# A nanobody against a bacterial glyoxalase, one mutant at a time

Our target is a bacterial glyoxalase, or one domain of it, and our binder is a nanobody.

Target sequence: MEKLNQVMLYVDDVEKAKAFWTETLEFVVVSETPLAEDYVAVEVSPTKDAETSLTIMAKEFIEKYSPEVNLGTPSLMFKEKNFDALYSKLNDLGLTGHDIVEMNGQRVFNFQDGQGNYFAVSD
Starting nanobody sequence: QVQLVESGGGLVQSGDSLRLSCTASGRTFSILVTGWYRQAPGKRRELVADILFGFLTIYADSVKGRFTISRDNTKDTVYLQMNSLKPEDTAVYYCNAWLKSDQQRYWGKGTQVTVSS

Here is the predicted structure of the unmutated complex.
């Protein structure tokens, strides 16, 4: 194995997730893939050439076609150069849970996507 | 761009098995989704089975447990093993592929499967 290629993120509302990751977090859309019954998988990443992307799919689609798949949100931590600016942005939107904490020489905060999925950021 | 060529169709009796093959040529490394749809006369083309993102397999309810999709990446070939065939499975079976690079779906020309009672 050479790299982590993509992480699957299962959500209730794909269009809402797409808007959050691209508009709020300024990720780019890498691809949009039509699936059966007009479902769409949306691949996003911080930049076009990022090594790892998120592939966003509807929970409903997975429940219907592959119900054995774990729908739980993966525990992901992102790195952010503009850490304080990002915290302020998400905090102003009511999407942060706790104040910034320090862990192992890094600053960390958690945020949510507005539909019950939680993630972490470090500096 | 890819070209998709299906083979393995035919006339069989109820309860028989068939194996369909679809070989891709061209920019095959860009395929994100590949699999099989079918279309009976007077009906819409419907999903049979797909492989998503190289690993996630999905099946239509009507074929679950009877059909198995698989892929041989060394031959750029996707297979559909069809067991316990029923007359309701009679259709033209189409291979498809969605390519990331083109943002476009490609279809084979189809192979006829006819299941007599």
């Amino acid at each position: 194995m050479e790299k982590l290629n993509q992480v699957m993120l299962y959500v209730d509302d794909v269009e809402k997730a797409k808007a959050f990751w691209t508009e709020t977090l300024e990720f780019v859309v890498v691809s949009e893939t039509p699936l059966a019954e007009d479902y769409v998988a949306v691949e996003v990443s911080p930049t076009k050439d990022a090594e790892t992307s998120l592939t966003i799919m509807a929970k409903e689609f997975i429940e219907k076609y592959s119900p054995e798949v774990n729908l739980g949100t993966p525990s992901l931590m992102f790195k952010e150069k503009n850490f304080d600016a990002l915290y302020s942005k998400l905090n102003d939107l009511g999407l942060t849970g706790h104040d910034i904490v320090e862990m192992n020489g890094q600053r960390v905060f958690n945020f949510q996507d507005g539909q019950g999925n939680y993630f972490a950021v470090s500096d | 761009q890819v070209q998709l060529v299906e083979s393995g169709g035919g006339l069989v009796q109820s309860g028989d098995s068939l194996r369909l093959s679809c070989t891709a040529s061209g920019r095959t490394f860009s395929i994100l989704v590949t699999g099989w749809y079918r279309q009976a006369p007077g009906k819409r083309r419907e999903l049979v089975a797909d492989i998503l993102f190289g690993f996630l397999t999905i099946y239509a309810d009507s074929v679950k447990g009877r059909f198995t999709i698989s892929r041989d990446n060394t031959k750029d070939t996707v297979y559909l093993q069809m067991n316990s065939l029923k007359p309701e499975d009679t259709a033209v079976y189409y291979c498809n592929a969605w390519l990331k690079s083109d943002q476009q779906r490609y279809w084979g020309k189809g192979t006829q499967v006819t299941v007599s009672s």

Residues are numbered straight along each chain, not by an antibody scheme. The structures here are computed models, and the direction of each binding change is likewise a prediction that no measurement has confirmed.

Now the site. The target offered a strand surface (Met8, Ala41, Thr55, Met57), an edge running from Ser31 to Ala36, a helix carrying Phe61 and Tyr65, and one acidic residue, Glu43. In the starting model, the binder's CDR2 did most of the covering: Leu52 lay against the target's Leu35 and Phe61, Phe53 sat over the strands, and Ile58 met the helix. In CDR3, Trp98 covered Thr33 and Pro34, Lys100 paired with Glu43, and Arg105 hydrogen-bonded to Pro34's backbone. Each mutant was compared with the parent sequence, meaning the best design so far.

## Leu56 to Tyr with Lys100 to Pro

Predicted binding change for Leu56 to Tyr plus Lys100 to Pro: a large decrease. The parent sequence stayed. In it, CDR2's Leu56 packed against the target's Met57, while CDR3's Lys100 touched Ser31 and formed a salt bridge with Glu43. The mutant gave no reliable placement for either new side chain. Proline has no charge to offer Glu43, which probably hurt, though the two mutations can't be separated.

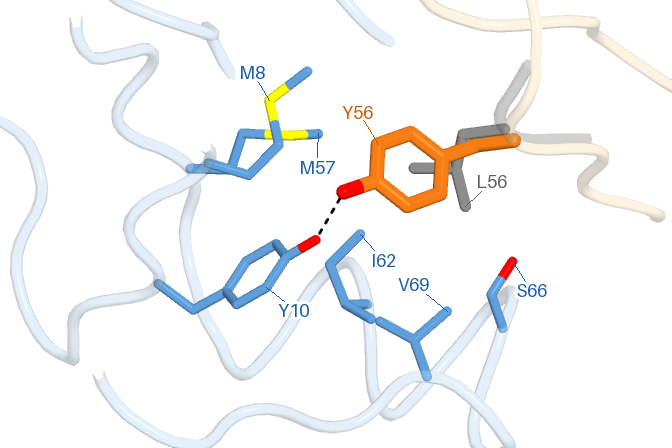
Leu56 to Tyr near the target's Met8, Tyr10 and Met57, with the old side chain gray, the new one orange and the target blue. Here and below, any dashes link polar atoms that lie close in one sampled model; the text follows the consensus of the predictions, so the two can differ.

## Leu52 to Arg with Tyr59 to Gln

The predicted affinity of the mutant with Leu52 to Arg and Tyr59 to Gln fell sharply, and the parent sequence was kept. Leu52 had packed on the target's Leu35 and Phe61; Tyr59, also in CDR2, only grazed Tyr65. The model could not place the replacements with confidence. A likely reason is that arginine brought charge to a greasy patch.

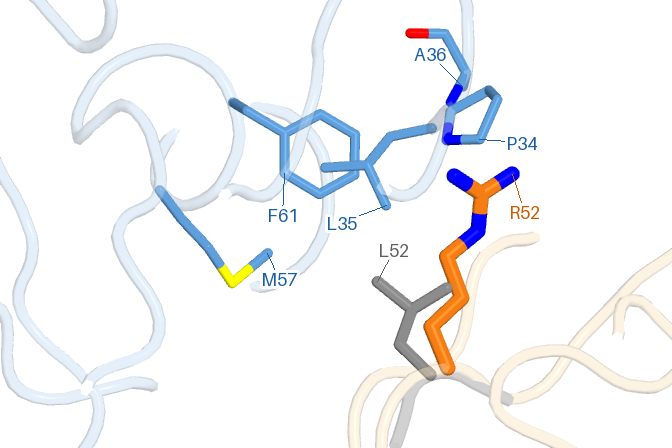
Leu52 to Arg beside the target's Leu35, Met57 and Phe61.

## Tyr59 to Gly with Arg105 to Glu

With Tyr59 to Gly and Arg105 to Glu made, the binder was expected to grip the target far more loosely than the parent sequence did, so neither was carried forward. Tyr59 had been a marginal contact with the target's Tyr65. Arg105's side chain had hydrogen-bonded to the backbone of Pro34. Neither new residue had a dependable position. Reversing the charge at 105 may have cost that hydrogen bond, but glycine's share is unknown.

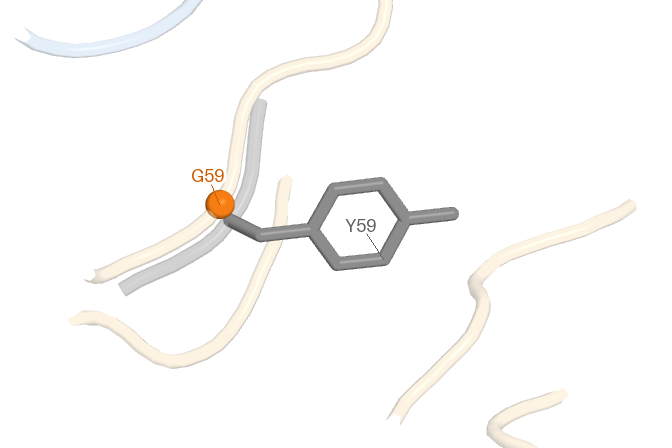
Tyr59 to Gly, with no target residue close enough to be drawn.

## Leu56 to Phe with Arg105 to Pro

Leu56 to Phe and Arg105 to Pro, and their modelled consequence for complex formation: a heavy loss. The parent sequence stood. Leu56 gave up its packing on the target's Met57, and Arg105 its hydrogen bond to Pro34's backbone, with no trustworthy new contacts to report. Proline's side chain cannot make such a hydrogen bond, which plausibly contributed.

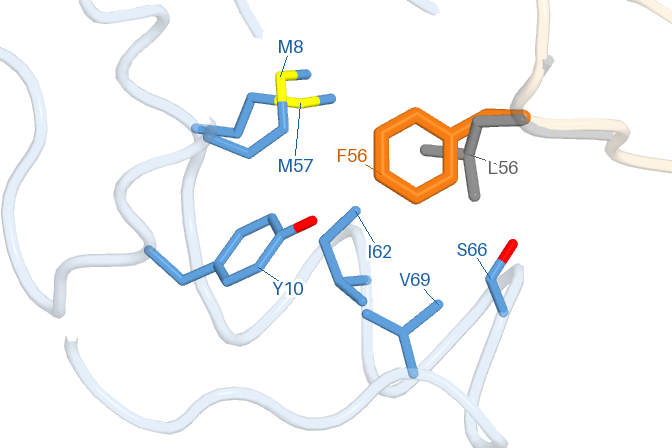
Leu56 to Phe near the target's Met8, Tyr10 and Met57.

## Gln103 to Lys with Arg105 to Trp

For the mutant with Gln103 to Lys and Arg105 to Trp, both in CDR3, predicted affinity held about steady, and the parent sequence was retained. Gln103 had lightly touched the target's Ser31 and Glu32; Lys103 made no lasting contact. At 105, the hydrogen bond to Pro34's backbone gave way to tryptophan packing on Pro34 itself. Perhaps the broad aromatic surface made up for the lost bond.

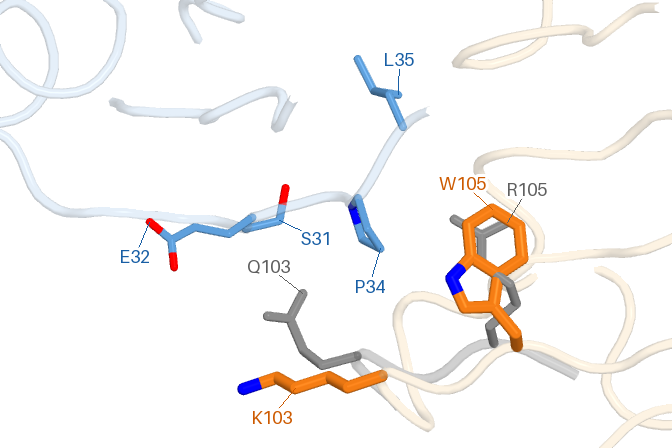
Arg105 to Trp and Gln103 to Lys beside the target's Ser31, Glu32 and Pro34.

## Trp98 to Glu with Arg105 to Met

Under Trp98 to Glu and Arg105 to Met, binding was predicted to be much worse, so the parent sequence remained. Trp98 had covered the target's Thr33 and Pro34, next to Arg105's hydrogen bond to Pro34's backbone. The mutant's contacts could not be read with any certainty. Swapping a large aromatic for a smaller, charged side chain probably stripped away packing, although methionine changed the same neighborhood.

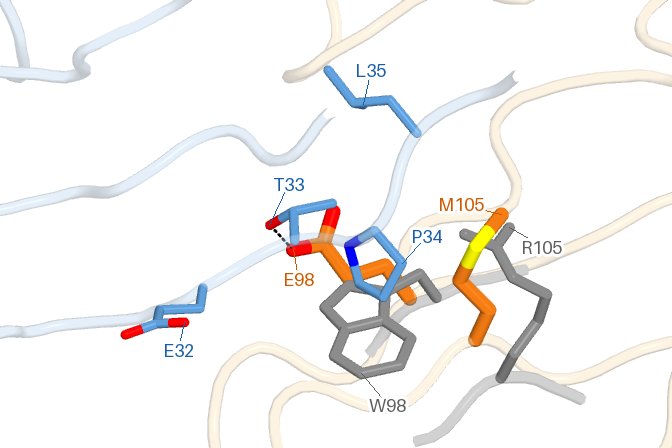
Trp98 to Glu and Arg105 to Met near the target's Thr33 and Pro34.

## Phe29 to Ser with Ile58 to Val

Predicted binding change for Phe29 to Ser plus Ile58 to Val: an increase. Both mutations entered the parent sequence. CDR1's residue 29 made no steady contact with the target before or after. In CDR2, Val58 kept isoleucine's packing on Phe61 and Tyr65, and neighboring Tyr59 gained a backbone-to-backbone hydrogen bond with Tyr65. That extra bond may explain the gain, but neither mutation can be credited alone.

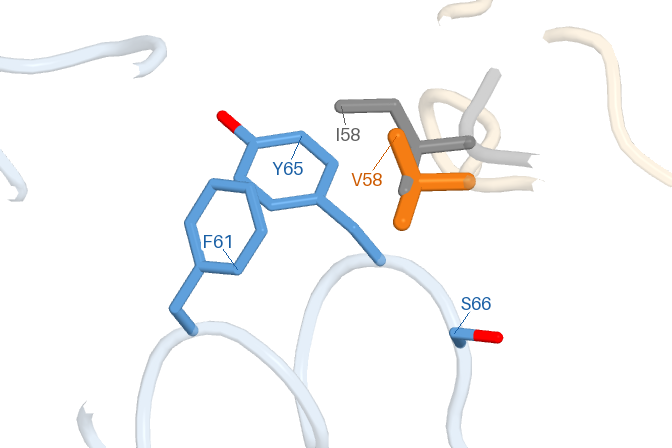
Ile58 to Val against the target's Phe61 and Tyr65.

## Phe55 to Ser with Leu56 to Tyr

The predicted affinity of the mutant with Phe55 to Ser and Leu56 to Tyr dropped steeply, and the parent sequence was unchanged. Phe55 had packed on the target's Met8 and Leu56 on Met57. Where the new side chains went was too uncertain to interpret. Serine is small and polar, so it probably covered Met8 poorly; tyrosine's part remains open.

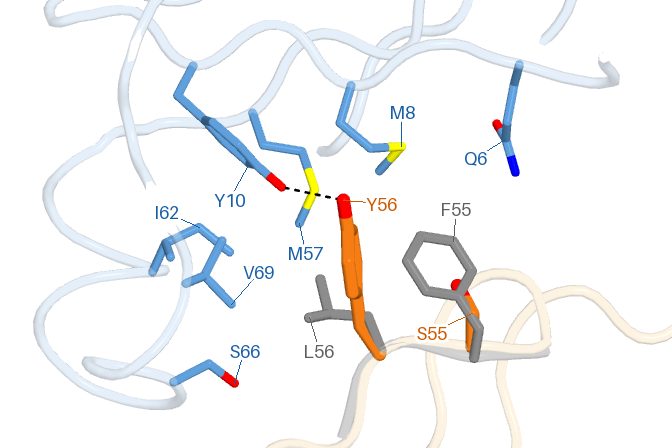
Leu56 to Tyr and Phe55 to Ser near the target's Met8 and Met57.

## Phe53 to Ser with Phe55 to Met

With Phe53 to Ser and Phe55 to Met made, the binder was expected to hold the target far more weakly than the parent sequence did, and both were dropped. Phe53 had spread over the target's Met8, Ala41, Thr55 and Met57, while Phe55 touched Met8 alone. No firm contacts emerged for the mutant. Serine was likely too small to fill phenylalanine's place.

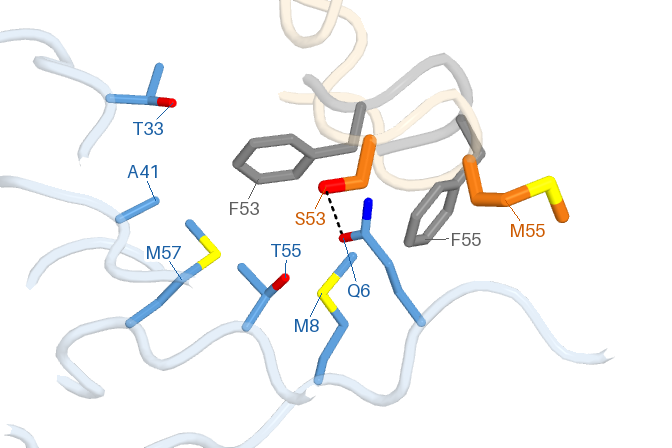
Phe53 to Ser and Phe55 to Met over the target's Met8, Ala41, Thr55 and Met57.

## Phe55 to Tyr with Lys100 to Asn

Phe55 to Tyr and Lys100 to Asn, and their modelled consequence for complex formation: a loss, though not a drastic one. The parent sequence stayed. Tyr55 kept only a glancing touch on the target's Met8. Asn100 brushed Ser31 and no longer had the salt bridge to Glu43. Losing the positive charge probably mattered, but the weaker contact at Met8 could have contributed too.

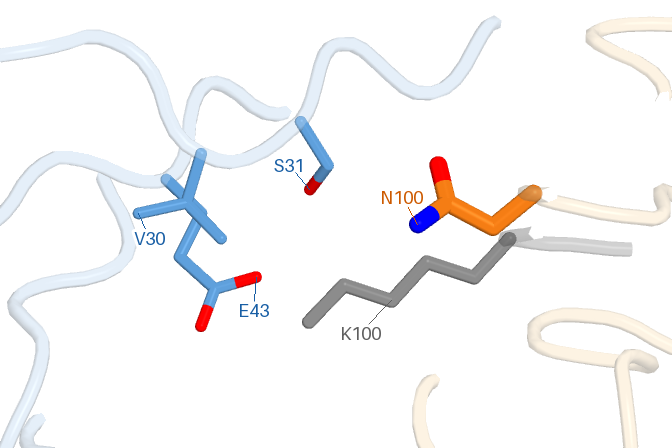
Lys100 to Asn near the target's Ser31 and Glu43.

## Leu32 to Asn with Phe55 to His

For the mutant with Leu32 to Asn and Phe55 to His, predicted affinity improved, and both mutations joined the parent sequence. CDR1's Leu32 had barely met the target's Ser31 and Thr33; Asn32 hydrogen-bonded to Thr33. His55 still packed on Met8, though nearby Phe53 lost its contact with Met57. The new hydrogen bond is a reasonable explanation, but histidine's contribution was not isolated.

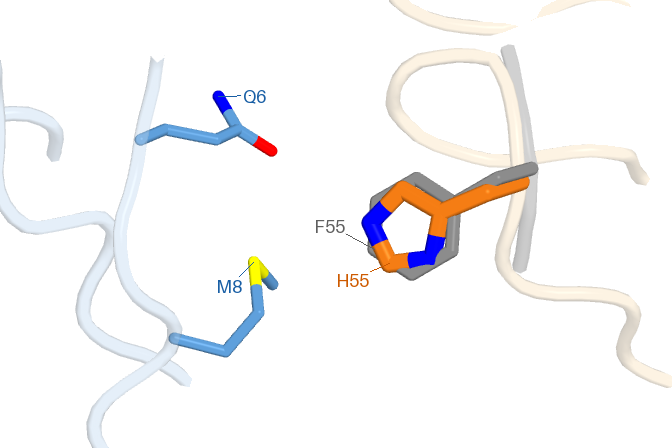
Phe55 to His beside the target's Gln6 and Met8.

## Phe53 to Trp with Arg105 to Lys

Under Phe53 to Trp and Arg105 to Lys, binding was predicted to be far worse, so the parent sequence held. Trp53 actually touched more of the target: Gln6, Met8, Ala41, Thr55 and Met57. But His55 lost its packing on Met8, and Lys105 made no steady contact where arginine had hydrogen-bonded to Pro34's backbone. Tryptophan's extra bulk may have disturbed its neighbor.

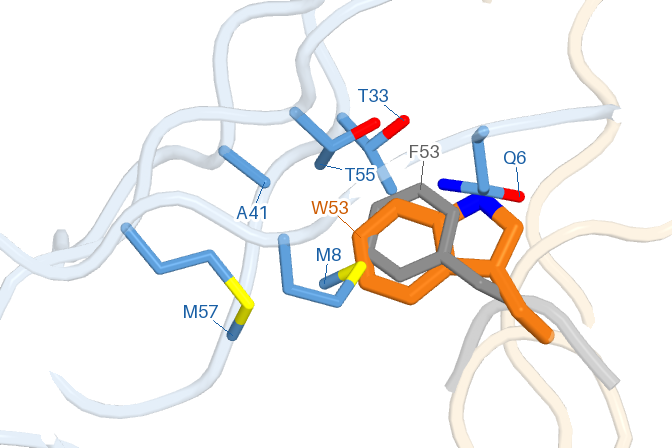
Phe53 to Trp over the target's Met8, Ala41, Thr55 and Met57.

## Leu52 to Ala with Phe53 to Pro

Predicted binding change for Leu52 to Ala plus Phe53 to Pro: a large decrease. The parent sequence stayed. Ala52 barely reached the target's Leu35 and lost Phe61; Pro53 touched Leu35 instead of Thr33, Ala41 and Thr55. Leu47 and His55 also lost their packing. Val33 and Gln103 picked up contacts along Ser31 to Thr33, evidently not enough. Two smaller side chains probably left too little greasy surface.

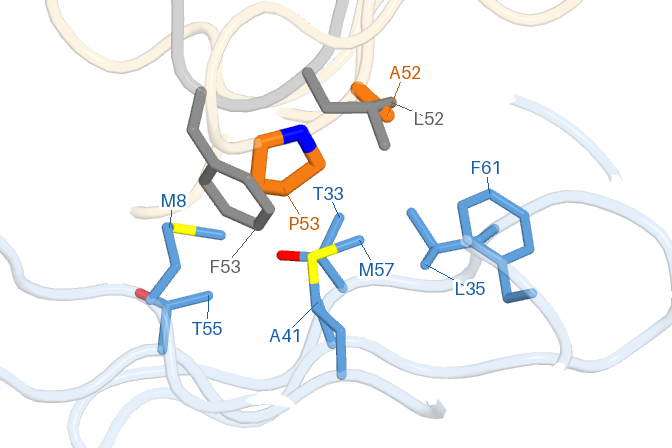
Phe53 to Pro and Leu52 to Ala near the target's Leu35, Ala41, Thr55 and Phe61.

## Leu52 to Arg with Phe53 to Leu

The predicted affinity of the mutant with Leu52 to Arg and Phe53 to Leu fell heavily, and neither mutation was kept. Leu52's packing on the target's Leu35 and Phe61 was at stake, as was Phe53's on Thr33, Ala41 and Thr55. The mutant's arrangement stayed unresolved. Arginine's charge again looked ill-suited to that greasy patch, while leucine at 53 lacked the aromatic ring.

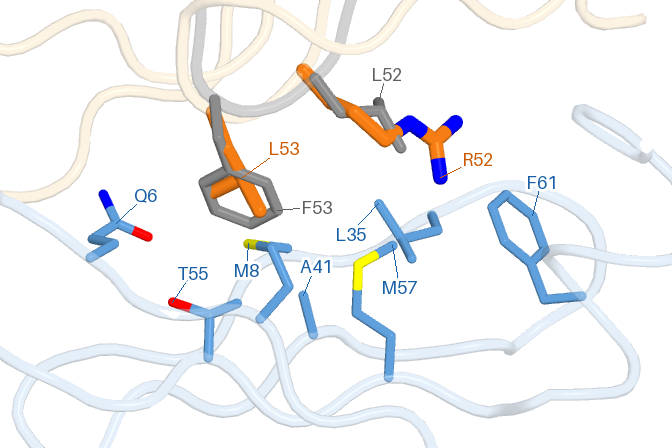
Phe53 to Leu and Leu52 to Arg near the target's Leu35, Ala41, Thr55 and Phe61.

## Phe53 to Arg with Leu56 to Arg

With Phe53 to Arg and Leu56 to Arg made, the binder was expected to grip the target much more loosely than the parent sequence did, which therefore stood. Phe53 had packed on the target's Thr33, Ala41 and Thr55, and Leu56 on Met57. The model offered no believable position for either arginine. Two added charges on a largely nonpolar surface were the probable trouble.

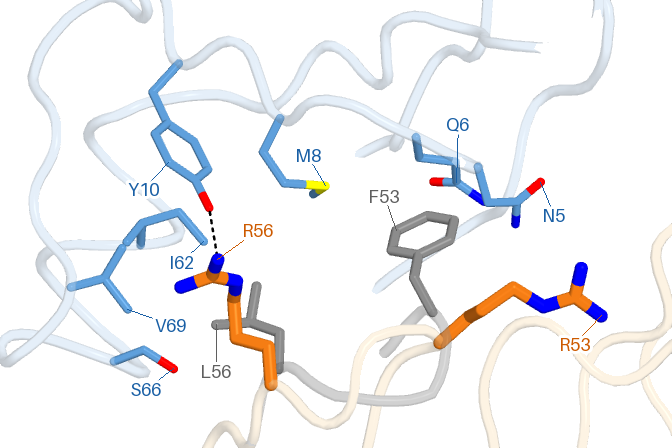
Leu56 to Arg and Phe53 to Arg near the target's Gln6, Met8 and Tyr10.

## Lys100 to Arg with Arg105 to Lys

Lys100 to Arg and Arg105 to Lys, and their modelled consequence for complex formation: a loss. The parent sequence was kept. Arg100 preserved both the packing on the target's Ser31 and the salt bridge with Glu43. Lys105, however, made no steady contact, so the hydrogen bond to Pro34's backbone was gone. That missing bond is the likelier cause, though not a proven one.

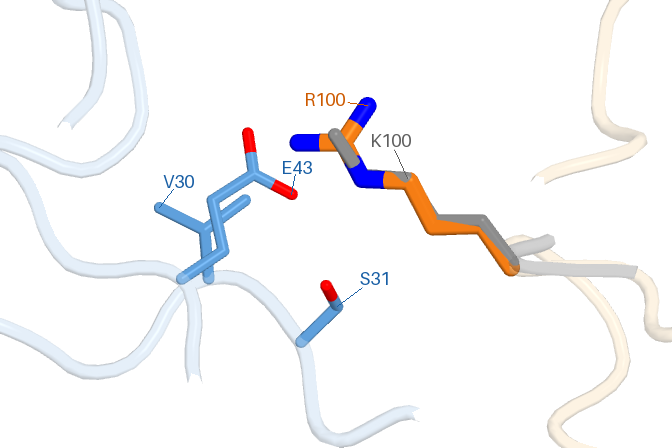
Lys100 to Arg beside the target's Ser31 and Glu43.

## Thr57 to Leu with Val58 to Leu

For the mutant with Thr57 to Leu and Val58 to Leu, predicted affinity improved, and both mutations were carried forward. Leu57 kept the backbone hydrogen bond to the target's Ser66, and Leu58 still packed on Phe61 and Tyr65. Nearby, Leu52 exchanged Phe61 for Met57. Leucine's larger greasy side chain at 58 may have helped, but the contacts alone don't settle it.

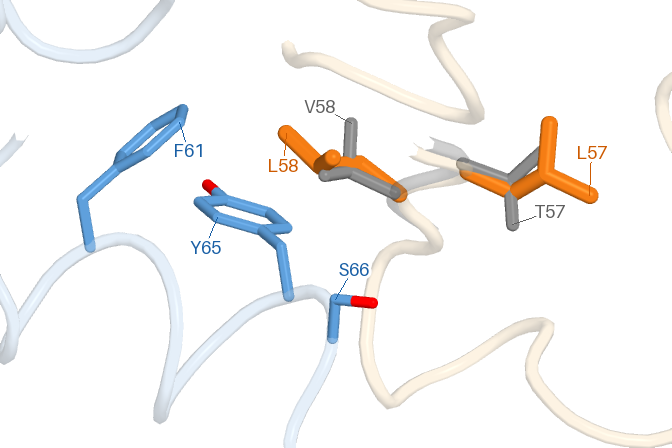
Val58 to Leu and Thr57 to Leu near the target's Phe61, Tyr65 and Ser66.

## Leu56 to Val with Leu57 to Val

Under Leu56 to Val and Leu57 to Val, binding was predicted to be worse, and the parent sequence was unchanged. Val56 had only light contacts, as Leu56 now did, trading the target's Met57 for Ile62. Val57 kept its backbone hydrogen bond to Ser66. His55, though, lost a hydrogen bond to Gln6. Slimmer side chains may have loosened the loop, but that is a tentative reading.

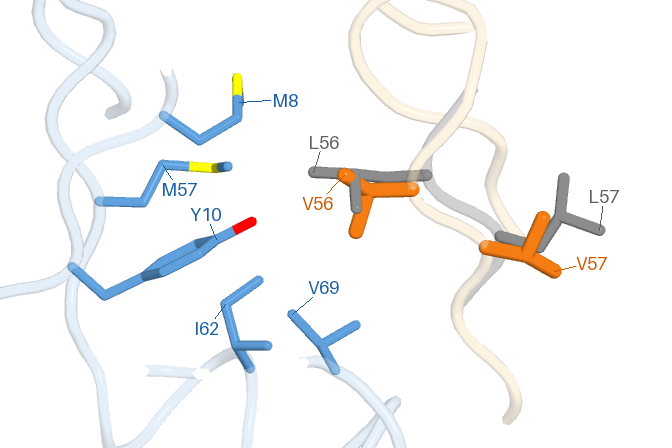
Leu56 to Val and Leu57 to Val near the target's Met8, Met57 and Ile62.

## The design that came out on top

The overall best was the parent sequence that entered that last comparison. It carried Ser29, Asn32, His55, Leu57 and Leu58, and was predicted to bind far better than the starting nanobody.

Final nanobody sequence: QVQLVESGGGLVQSGDSLRLSCTASGRTSSINVTGWYRQAPGKRRELVADILFGHLLLYADSVKGRFTISRDNTKDTVYLQMNSLKPEDTAVYYCNAWLKSDQQRYWGKGTQVTVSS

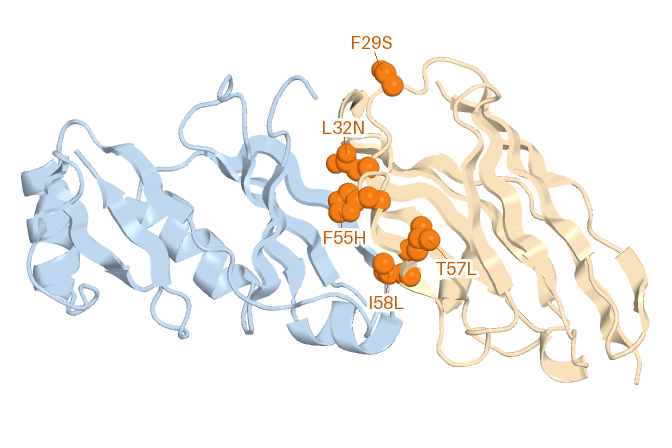
The whole final complex, target pale blue and binder pale orange, with side chains that differ from the start as orange spheres.

## What this target wants from a binder

The predictions favored a greasy, well-fitted CDR2. Position 52 wanted leucine against the target's Leu35: arginine and alanine both appeared in heavy losses. Position 53 wanted phenylalanine; serine, proline, leucine, arginine and even tryptophan all came with large losses, always alongside another mutation. Position 58 suited a branched greasy side chain on Phe61 and Tyr65, with leucine in the final design. At 56, leucine was the safest choice seen.

Position 55 faced Met8, and histidine was the replacement that came with a gain. Asn32 added a predicted hydrogen bond to Thr33. At 57, the backbone bond to Ser66 survived every side chain tried.

In CDR3, keep a positive charge at 100 for Glu43, preferably lysine, and the aromatic Trp98 over Thr33 and Pro34. Arginine is the sound choice at 105; tryptophan was tolerated there, while lysine lost the contact.

Above all, avoid putting charge into the greasy CDR2 patch or shrinking the side chains that fill it. Because the mutations came in pairs, treat each of these as a strong hint, not a settled rule.